A histidine at the end of a helix is the landmark of this site. Two arginines sit just before it, a greasy loop follows it, and nearby lies a β-strand whose backbone is available for pairing. The target is a phosphoribosyltransferase domain-containing protein from the Terrabacteria group, possibly just one domain of it, and the binder is a 76-residue minibinder.

Target sequence: MPFADRVDAGRQLARRVRHLAAPDVVVLGLPRGGVPVAFEVARELGAPLDVIVVRKLGYPFRPELAMGAIGEDGCEVLDRAEVALHGVTDEQVRAVERREREELEARVRRLRGDRQRIDLTARTALIVDDGIATGATAQVACRVARLQGAARVVVAAPVAPASAAEELDAADALVVVESPEPFGAVGRWYRRFEPVTDEEVAALLNA

Starting binder: NDKKNRFHPIELELKDENGNKTGTITIYLKLNEKRYKKYLEIKEKKGEKSKAIDLEELEELSDGLIPIKSIPKRKR

Co-folded model of the target and the binder:
């Protein structure tokens, strides 16, 4: 039942989702671990592959709590009224956002180099990760994909708990191969789950 | 209330290129209550031993909510 590694999981997911693909699909890997899985899916579907890069914006007083998130091309997910209720000023938000955008842009250069991001306007974004624990990152990616013009947003992963769907209200569908209980952590469902490097991601995007 | 889309688990039957059953997959679709009841009715007609719908039934149920690529149909 456990996947041997991300290649195995990606092939299993790919075979299961090929019927859900249409010509307008773009496969988006959540870096880093999602990209080897997304590569296998994109290859099976004959669809273009890209990464979707997001970063959370942590509250200044509790950085582990997300007040929002950012994506490429100026995308911002932020409820300024809610943030203000927690006593965070616009200046503090801008400072956090500037720092995180610098990190995001550096990550994009490492992963995609000089390639342009694939345009999502009026297309289906198929967002892929190696597993979904809480859904927080995938949810941000869904919202960013919508801001980037996606007409439909589908999330796919080899493994996720059933509860993950409730966190993905920006998605139209969630597709999983396995929904084990108890879930624990994503890596528990892989025999080999070594960290994926930026170089591996870049190589897959250029393959 | 019954027009509000909510995620529901949908079991989809998988087939290989020869039409042989290869397993099932769970898809969580945002369906209103009317469409979810239709899903349950489809499952009930299939009987106790079949827990999954096929791709044709999924296409009808989803009505364009997700991308569905047609597959060749075997007899039936």
């Amino acid at each position: 039942m456990p996947f041997a590694d991300r290649v195995d999981a990606g092939r299993q997911l790919a075979r299961r989702v090929r019927h859900l693909a249409a010509p307008d699909v773009v496969v988006l890997g959540l870096p880093r671990g999602g990209v080897p899985v997304a590569f296998e899916v994109a290859r099976e579907l004959g669809a273009p592959l890209d990464v979707i890069v997001v970063r959370k914006l942590g509250y200044p007083f509790r950085p582990e709590l997300a007040m929002g998130a950012i994506g490429e091309d100026g995308c911002e997910v932020l409820d300024r009224a809610e943030v203000a209720l927690h006593g965070v000023t616009d200046e503090q938000v801008r400072a956090v956002e500037r720092r995180e955008r610098e990190e995001l842009e550096a990550r994009v250069r490492r992963l995609r180099g000089d390639r342009q991001r694939i345009d999502l306007t009026a297309r289906t974004a198929l967002i892929v990760d190696d597993g979904i624990a809480t859904g927080a990152t995938a949810q941000v990616a869904c919202r960013v994909a919508r801001l980037q013009g996606a007409a439909r947003v589908v999330v796919a992963a080899p493994v996720a708990p059933a509860s993950a769907a409730e966190e993905l209200d920006a998605a139209d569908a969630l597709v999983v191969v396995e929904s084990p209980e108890p879930f624990g952590a994503v890596g528990r469902w892989y025999r080999r789950f070594e960290p994926v490097t930026d170089e591996e991601v870049a190589a897959l995007l250029n393959a | 209330n019954d027009k509000k889309n909510r995620f529901h688990p949908i079991e989809l039957e998988l087939k290989d290129e020869n039409g042989n059953k290869t397993g099932t997959i769970t898809i969580y679709l945002k369906l209103n209550e009317k469409r979810y009841k239709k899903y349950l009715e489809i499952k009930e007609k299939k009987g106790e031993k079949s827990k999954a719908i096929d791709l044709e039934e999924l296409e009808e149920l989803s009505d364009g909510l997700i991308p569905i690529k047609s597959i060749p149909k075997r007899k039936r």

Nothing was measured in a lab: every structure and every effect here was a computed prediction.

In the starting model, the binder's second strand paired with the target's strand, Thr26 and Tyr28 making backbone hydrogen bonds to target Val176 and Leu174. The binder's C-terminal loop lay across target His19, Leu20 and Ala21. At each step, a script mutated the best binder so far, called the reference.

## Step 1: L58F+I71V

L58F+I71V was predicted to improve binding, and the pair was carried forward. In the binder's second helix, Leu58 had grazed target Leu20, while Phe58 made no lasting contact. In the loop, Ile71 had rested on target His19, and the smaller valine reached Arg18 as well.

Binder Ile68 also settled onto target His19 and Leu20, and binder Ile66 onto target Ala173, although a few contacts disappeared elsewhere. A better seated loop may explain the gain, but neither mutation can be credited alone.

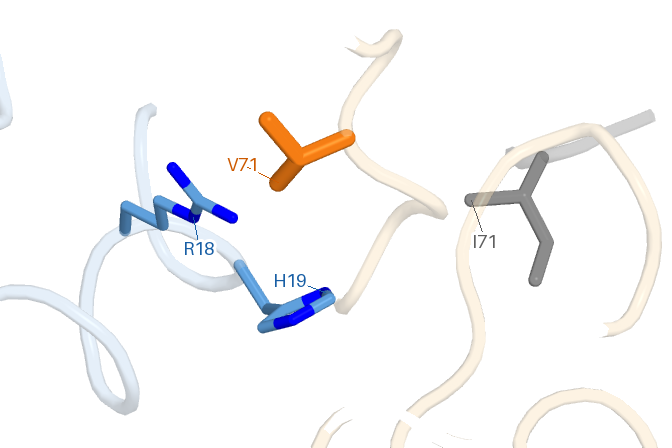
I71V beside target Arg18 and His19, with the old side chain in gray, the new one in orange and target residues in blue. Each close-up shows one of several predicted models, with close polar atoms joined by dashes; the text goes by what most predictions agree on, which may be fewer bonds.

## Step 2: I68M

I68M was predicted to impair binding severely. Ile68 had nestled against target His19 and Leu20, and with methionine the binder could not be placed reliably. Methionine is also hydrophobic but is longer and more flexible, so it may have anchored the loop less well in this version of the binder.

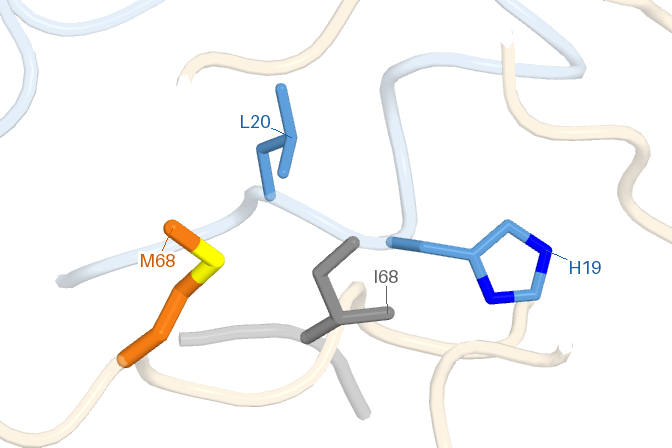
I68M overlaid on the reference pose, near target His19 and Leu20.

## Step 3: K69E

K69E was predicted to be neutral and was not kept. Lys69 had hydrogen-bonded through its backbone to target His19, whereas glutamate had no consistent partner. The pairing of binder Thr26 with target Val176 was among the other losses, but binder Lys30 paired with target Asp172, and binder Leu65 met target Arg152 and Val154. The gains and losses may have cancelled.

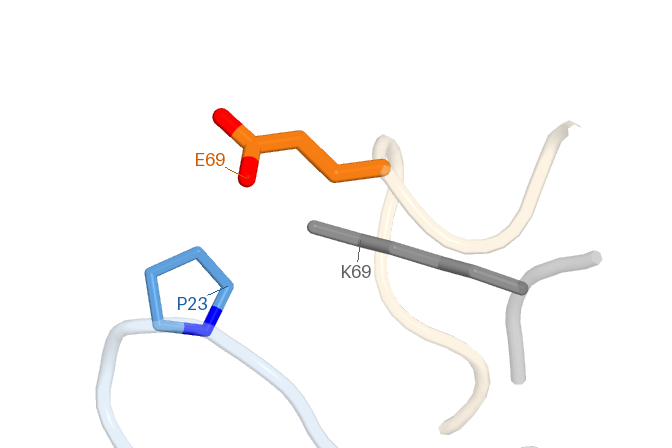
K69E in the variant's pose, with target Pro23.

## Step 4: V71N

V71N was predicted to be strongly deleterious. Valine had lain against target Arg18 and His19, and asparagine left no convincing docked arrangement. The two are similar in size, which suggests that the trouble was a polar amide where a nonpolar surface had fitted.

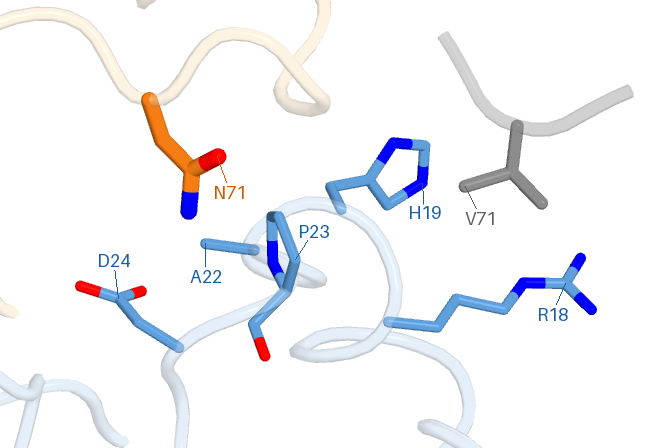
V71N overlaid on the reference pose, with target residues including Arg18 and His19.

## Step 5: K15D+L29F

Together, K15D+L29F were predicted to destabilize the complex greatly. Both strand residues had been peripheral, Lys15 brushing target His19, and Leu29 target Asp172 and Ala173. Such light contacts do not explain why the binder's placement became uncertain, and either mutation could be responsible.

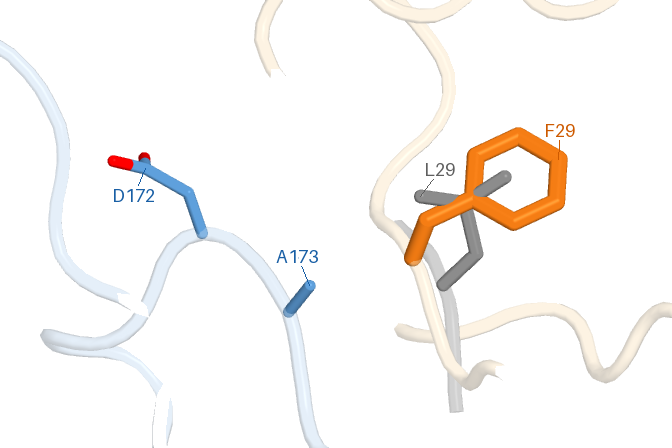
L29F next to target Asp172 and Ala173.

## Step 6: L65E

L65E was predicted to impair binding sharply. In the loop, Leu65 had made a backbone hydrogen bond to target Arg152 and leaned on target Asp172. The variant gave no dependable model of the complex, perhaps because glutamate removed hydrophobic packing and put a negative charge beside that aspartate.

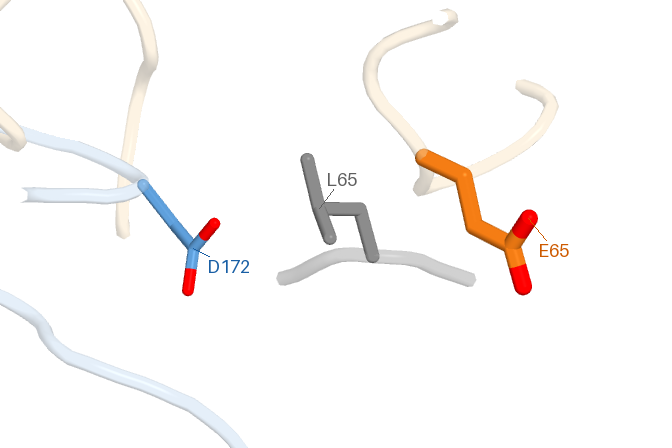
L65E overlaid on the reference pose, beside target Asp172.

## Step 7: I68Q

I68Q was predicted to be highly deleterious. With isoleucine gone from target His19 and Leu20, the binder again had no clear position. Glutamine is flexible like methionine and has a polar tip, probably a poor match for a leucine and a histidine ring.

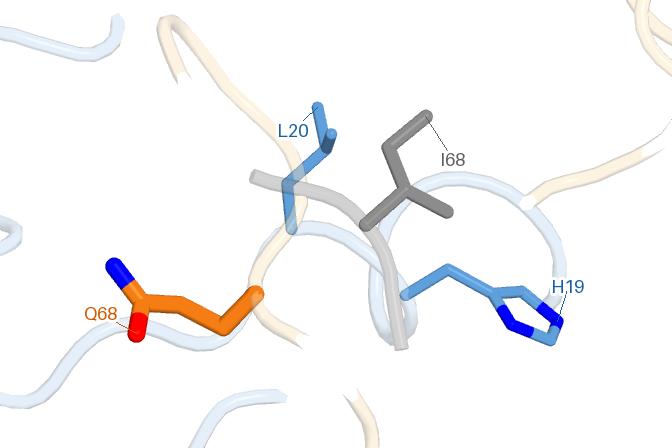
I68Q overlaid on the reference pose, near target His19 and Leu20.

## Step 8: I25K

I25K was predicted to destabilize the complex severely. On the pairing strand, Ile25 had touched target Val175 and Arg16, and no trustworthy pose emerged with lysine. A likely reason is that it traded a branched, strand-friendly hydrophobe for a positive charge next to an arginine.

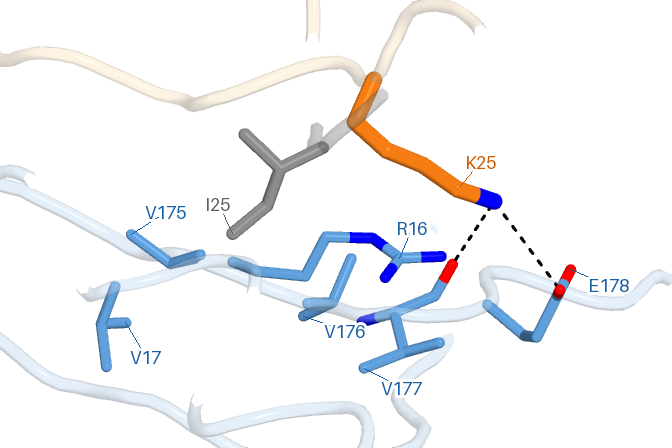
I25K among target residues including Arg16, Val17 and Val175.

## Step 9: P9G

P9G was predicted to improve binding greatly and became part of the reference. Neither proline nor glycine at this first-strand position kept contact with the target. Elsewhere, binder Thr22 gained a hydrogen bond to target His19, binder Phe7 left target Asp172, and binder Arg74 approached the like-charged target Arg18.

The benefit was presumably indirect. Proline restricts the backbone and lacks an amide hydrogen, so removing it may have let the binder's strands settle more comfortably.

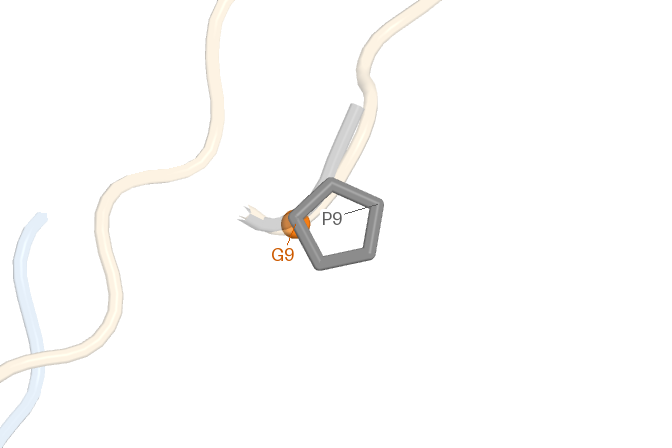
P9G, with no target residue close enough to be drawn.

## Step 10: L14W

L14W was predicted to be strongly deleterious. Tryptophan touched target Arg16 and His19 from the first strand, just as leucine had. However, binder Thr22 lost its bond to target His19, and binder Val71 came away from target Arg18. The large ring system may have crowded its neighbours.

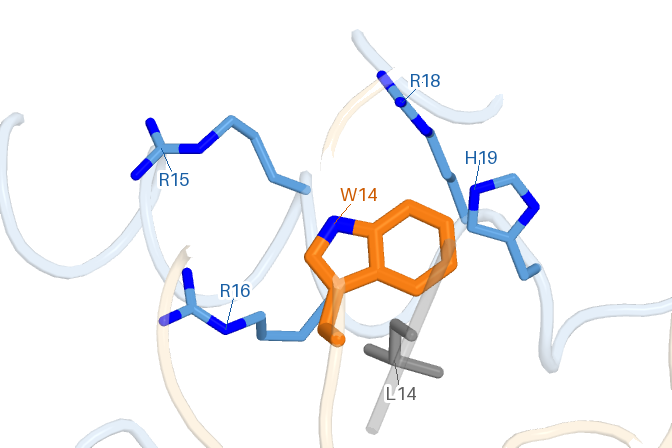
L14W with target Arg15, Arg16, Arg18 and His19.

## Step 11: I25D

I25D was predicted to impair binding severely. Aspartate might seem a natural partner for target Arg16, yet the binder could not be docked with confidence. With both charges faring badly here, isoleucine's hydrophobic fit against target Val175 and Arg16 was probably what mattered.

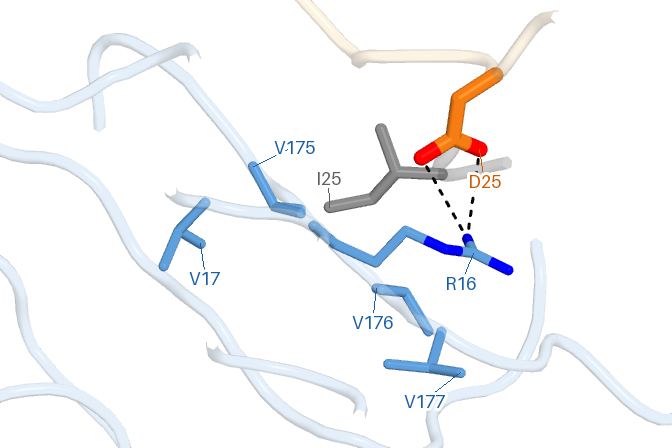
I25D among target residues including Arg16, Val17 and Val175.

## Step 12: L14Y

L14Y was predicted to destabilize the complex greatly. Tyrosine retained leucine's contacts with target Arg16 and His19 and added a hydrogen bond to the Arg16 backbone. Binder Leu55 also reached the histidine, but binder Thr22 lost its bond to it. As with tryptophan, aromatic bulk seemed costly, even with added contacts.

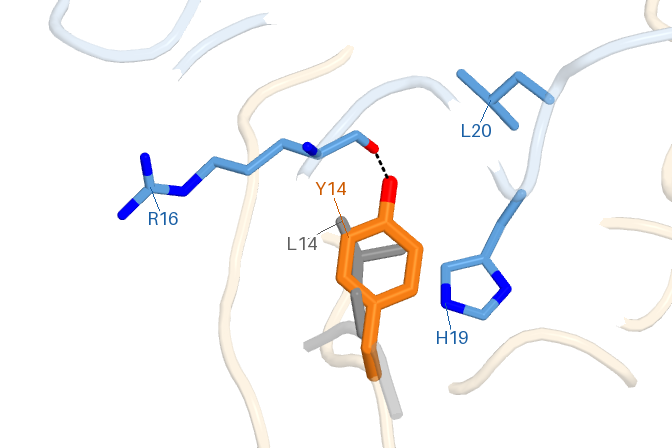
L14Y with target Arg16, His19 and Leu20.

## Step 13: P72F

P72F was predicted to be deleterious. Pro72 had only skimmed target Arg18, while phenylalanine lay against target His19. The bond from binder Thr22 to that histidine vanished, suggesting that the new ring disturbed an already well-occupied spot.

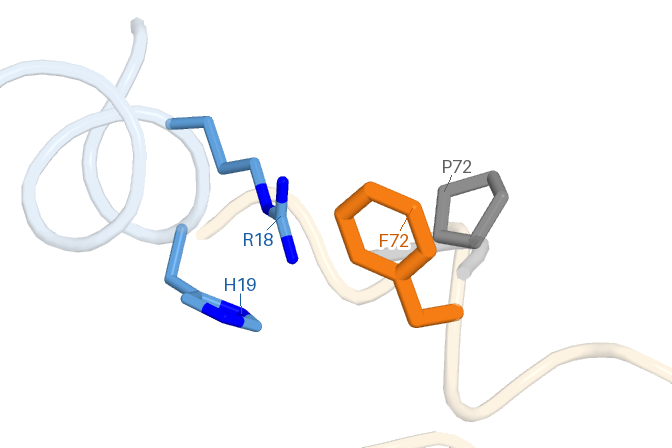
P72F near target Arg18 and His19.

## Step 14: L65D+V71Y

The double mutation L65D+V71Y was predicted to impair binding. Asp65 preserved the backbone hydrogen bond to target Arg152, but Tyr71 gave up valine's hold on target Arg18 and His19, and binder Thr22 lost its hydrogen bond. The missing packing at position 71 is a plausible cause, although the two mutations were not tested separately.

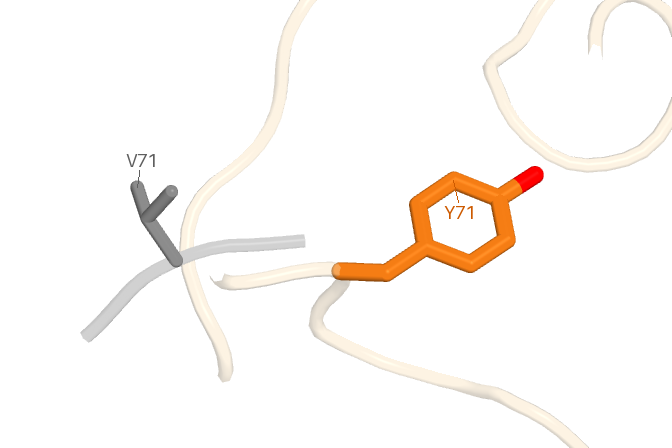
V71Y in the variant's pose, with no target residue near enough to be drawn.

## Step 15: Y28L+S62D

Y28L+S62D was predicted to be highly deleterious. Tyr28 had covered target Ala162, Ala165 and Leu174, paired with the Leu174 backbone and hydrogen-bonded to target Ser179. Ser62, in the second helix, had no regular target partner. Losing the tyrosine's ring and hydroxyl is the likelier reason that no reliable complex emerged, but the new aspartate may have contributed.

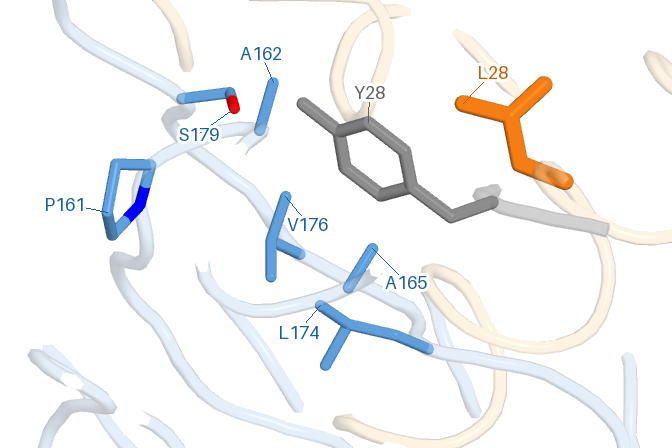
Y28L overlaid on the reference pose, with target residues including Ala162, Ala165, Leu174 and Ser179.

## Step 16: P67Y

P67Y was predicted to destabilize the complex. Tyrosine kept proline's contact with target Arg152 and added target Ala22, but binder Thr22 and Val71 both let go of target His19. Proline's rigidity may have helped hold the loop in shape.

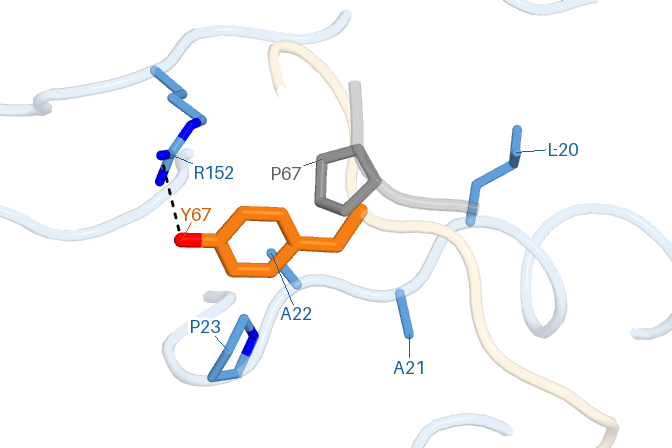
P67Y with target Leu20, Ala21, Ala22, Pro23 and Arg152.

## Step 17: I68M

I68M, repeated on the current reference, was predicted to be beneficial and was kept. Methionine lay against target His19 and Leu20 as isoleucine had, and binder Arg74 no longer sat close to target Arg18, possibly easing repulsion.

The same mutation had been strongly deleterious in the prediction for step 2, and the two backgrounds differed only by P9G. Methionine's value therefore appeared to depend on Gly9, although the contacts do not show how.

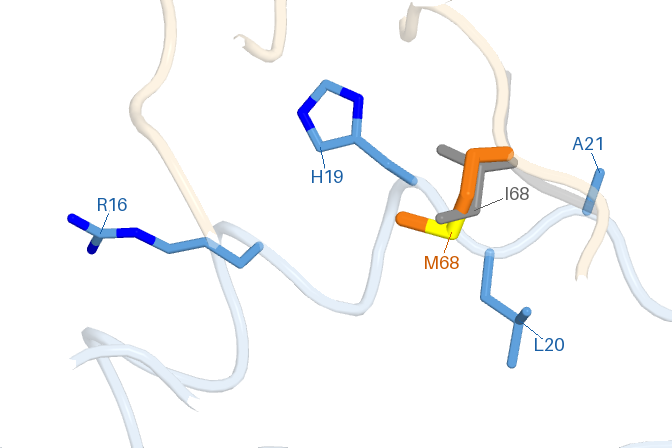
I68M with target Arg16, His19, Leu20 and Ala21.

## The resulting binder

The best design carried P9G+L58F+I68M+I71V. Its interface was modelled with confidence, and it was predicted to bind far better than the starting binder.

Final binder: NDKKNRFHGIELELKDENGNKTGTITIYLKLNEKRYKKYLEIKEKKGEKSKAIDLEEFEELSDGLIPMKSVPKRKR

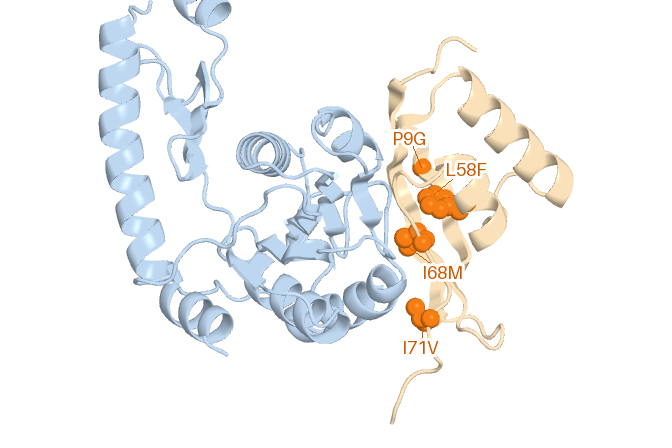
The final complex, with the target in pale blue, the binder in pale orange and the side chains that differ from the start as orange spheres.

## What this target wants

The predictions favor a binder strand that pairs with target Leu174 and Val176, here through Tyr28 and Thr26. They favor hydrophobic side chains over target Val175, as with binder Ile25 and Ile27, and disfavor either charge at position 25. The aromatic rings of binder Phe7 and Tyr28 covered the area around target Ala165, though neither was tested alone.

Around target His19, they favor nonaromatic hydrophobes on the binder: leucine at 14, valine at 71, and isoleucine or, with Gly9 present, methionine at 68. Hydrogen bonds from binder Thr22 and the Lys69 backbone completed that cluster, while Leu65 and Pro67 supported the loop. Away from the interface, glycine was preferred to proline at binder position 9.

The predictions argue against glutamate at binder position 65, polar amides at 68 or 71, and aromatic rings at 14, 67 or 72. Those rings kept or added contacts of their own, but each came with the loss of the hydrogen bond between binder Thr22 and target His19.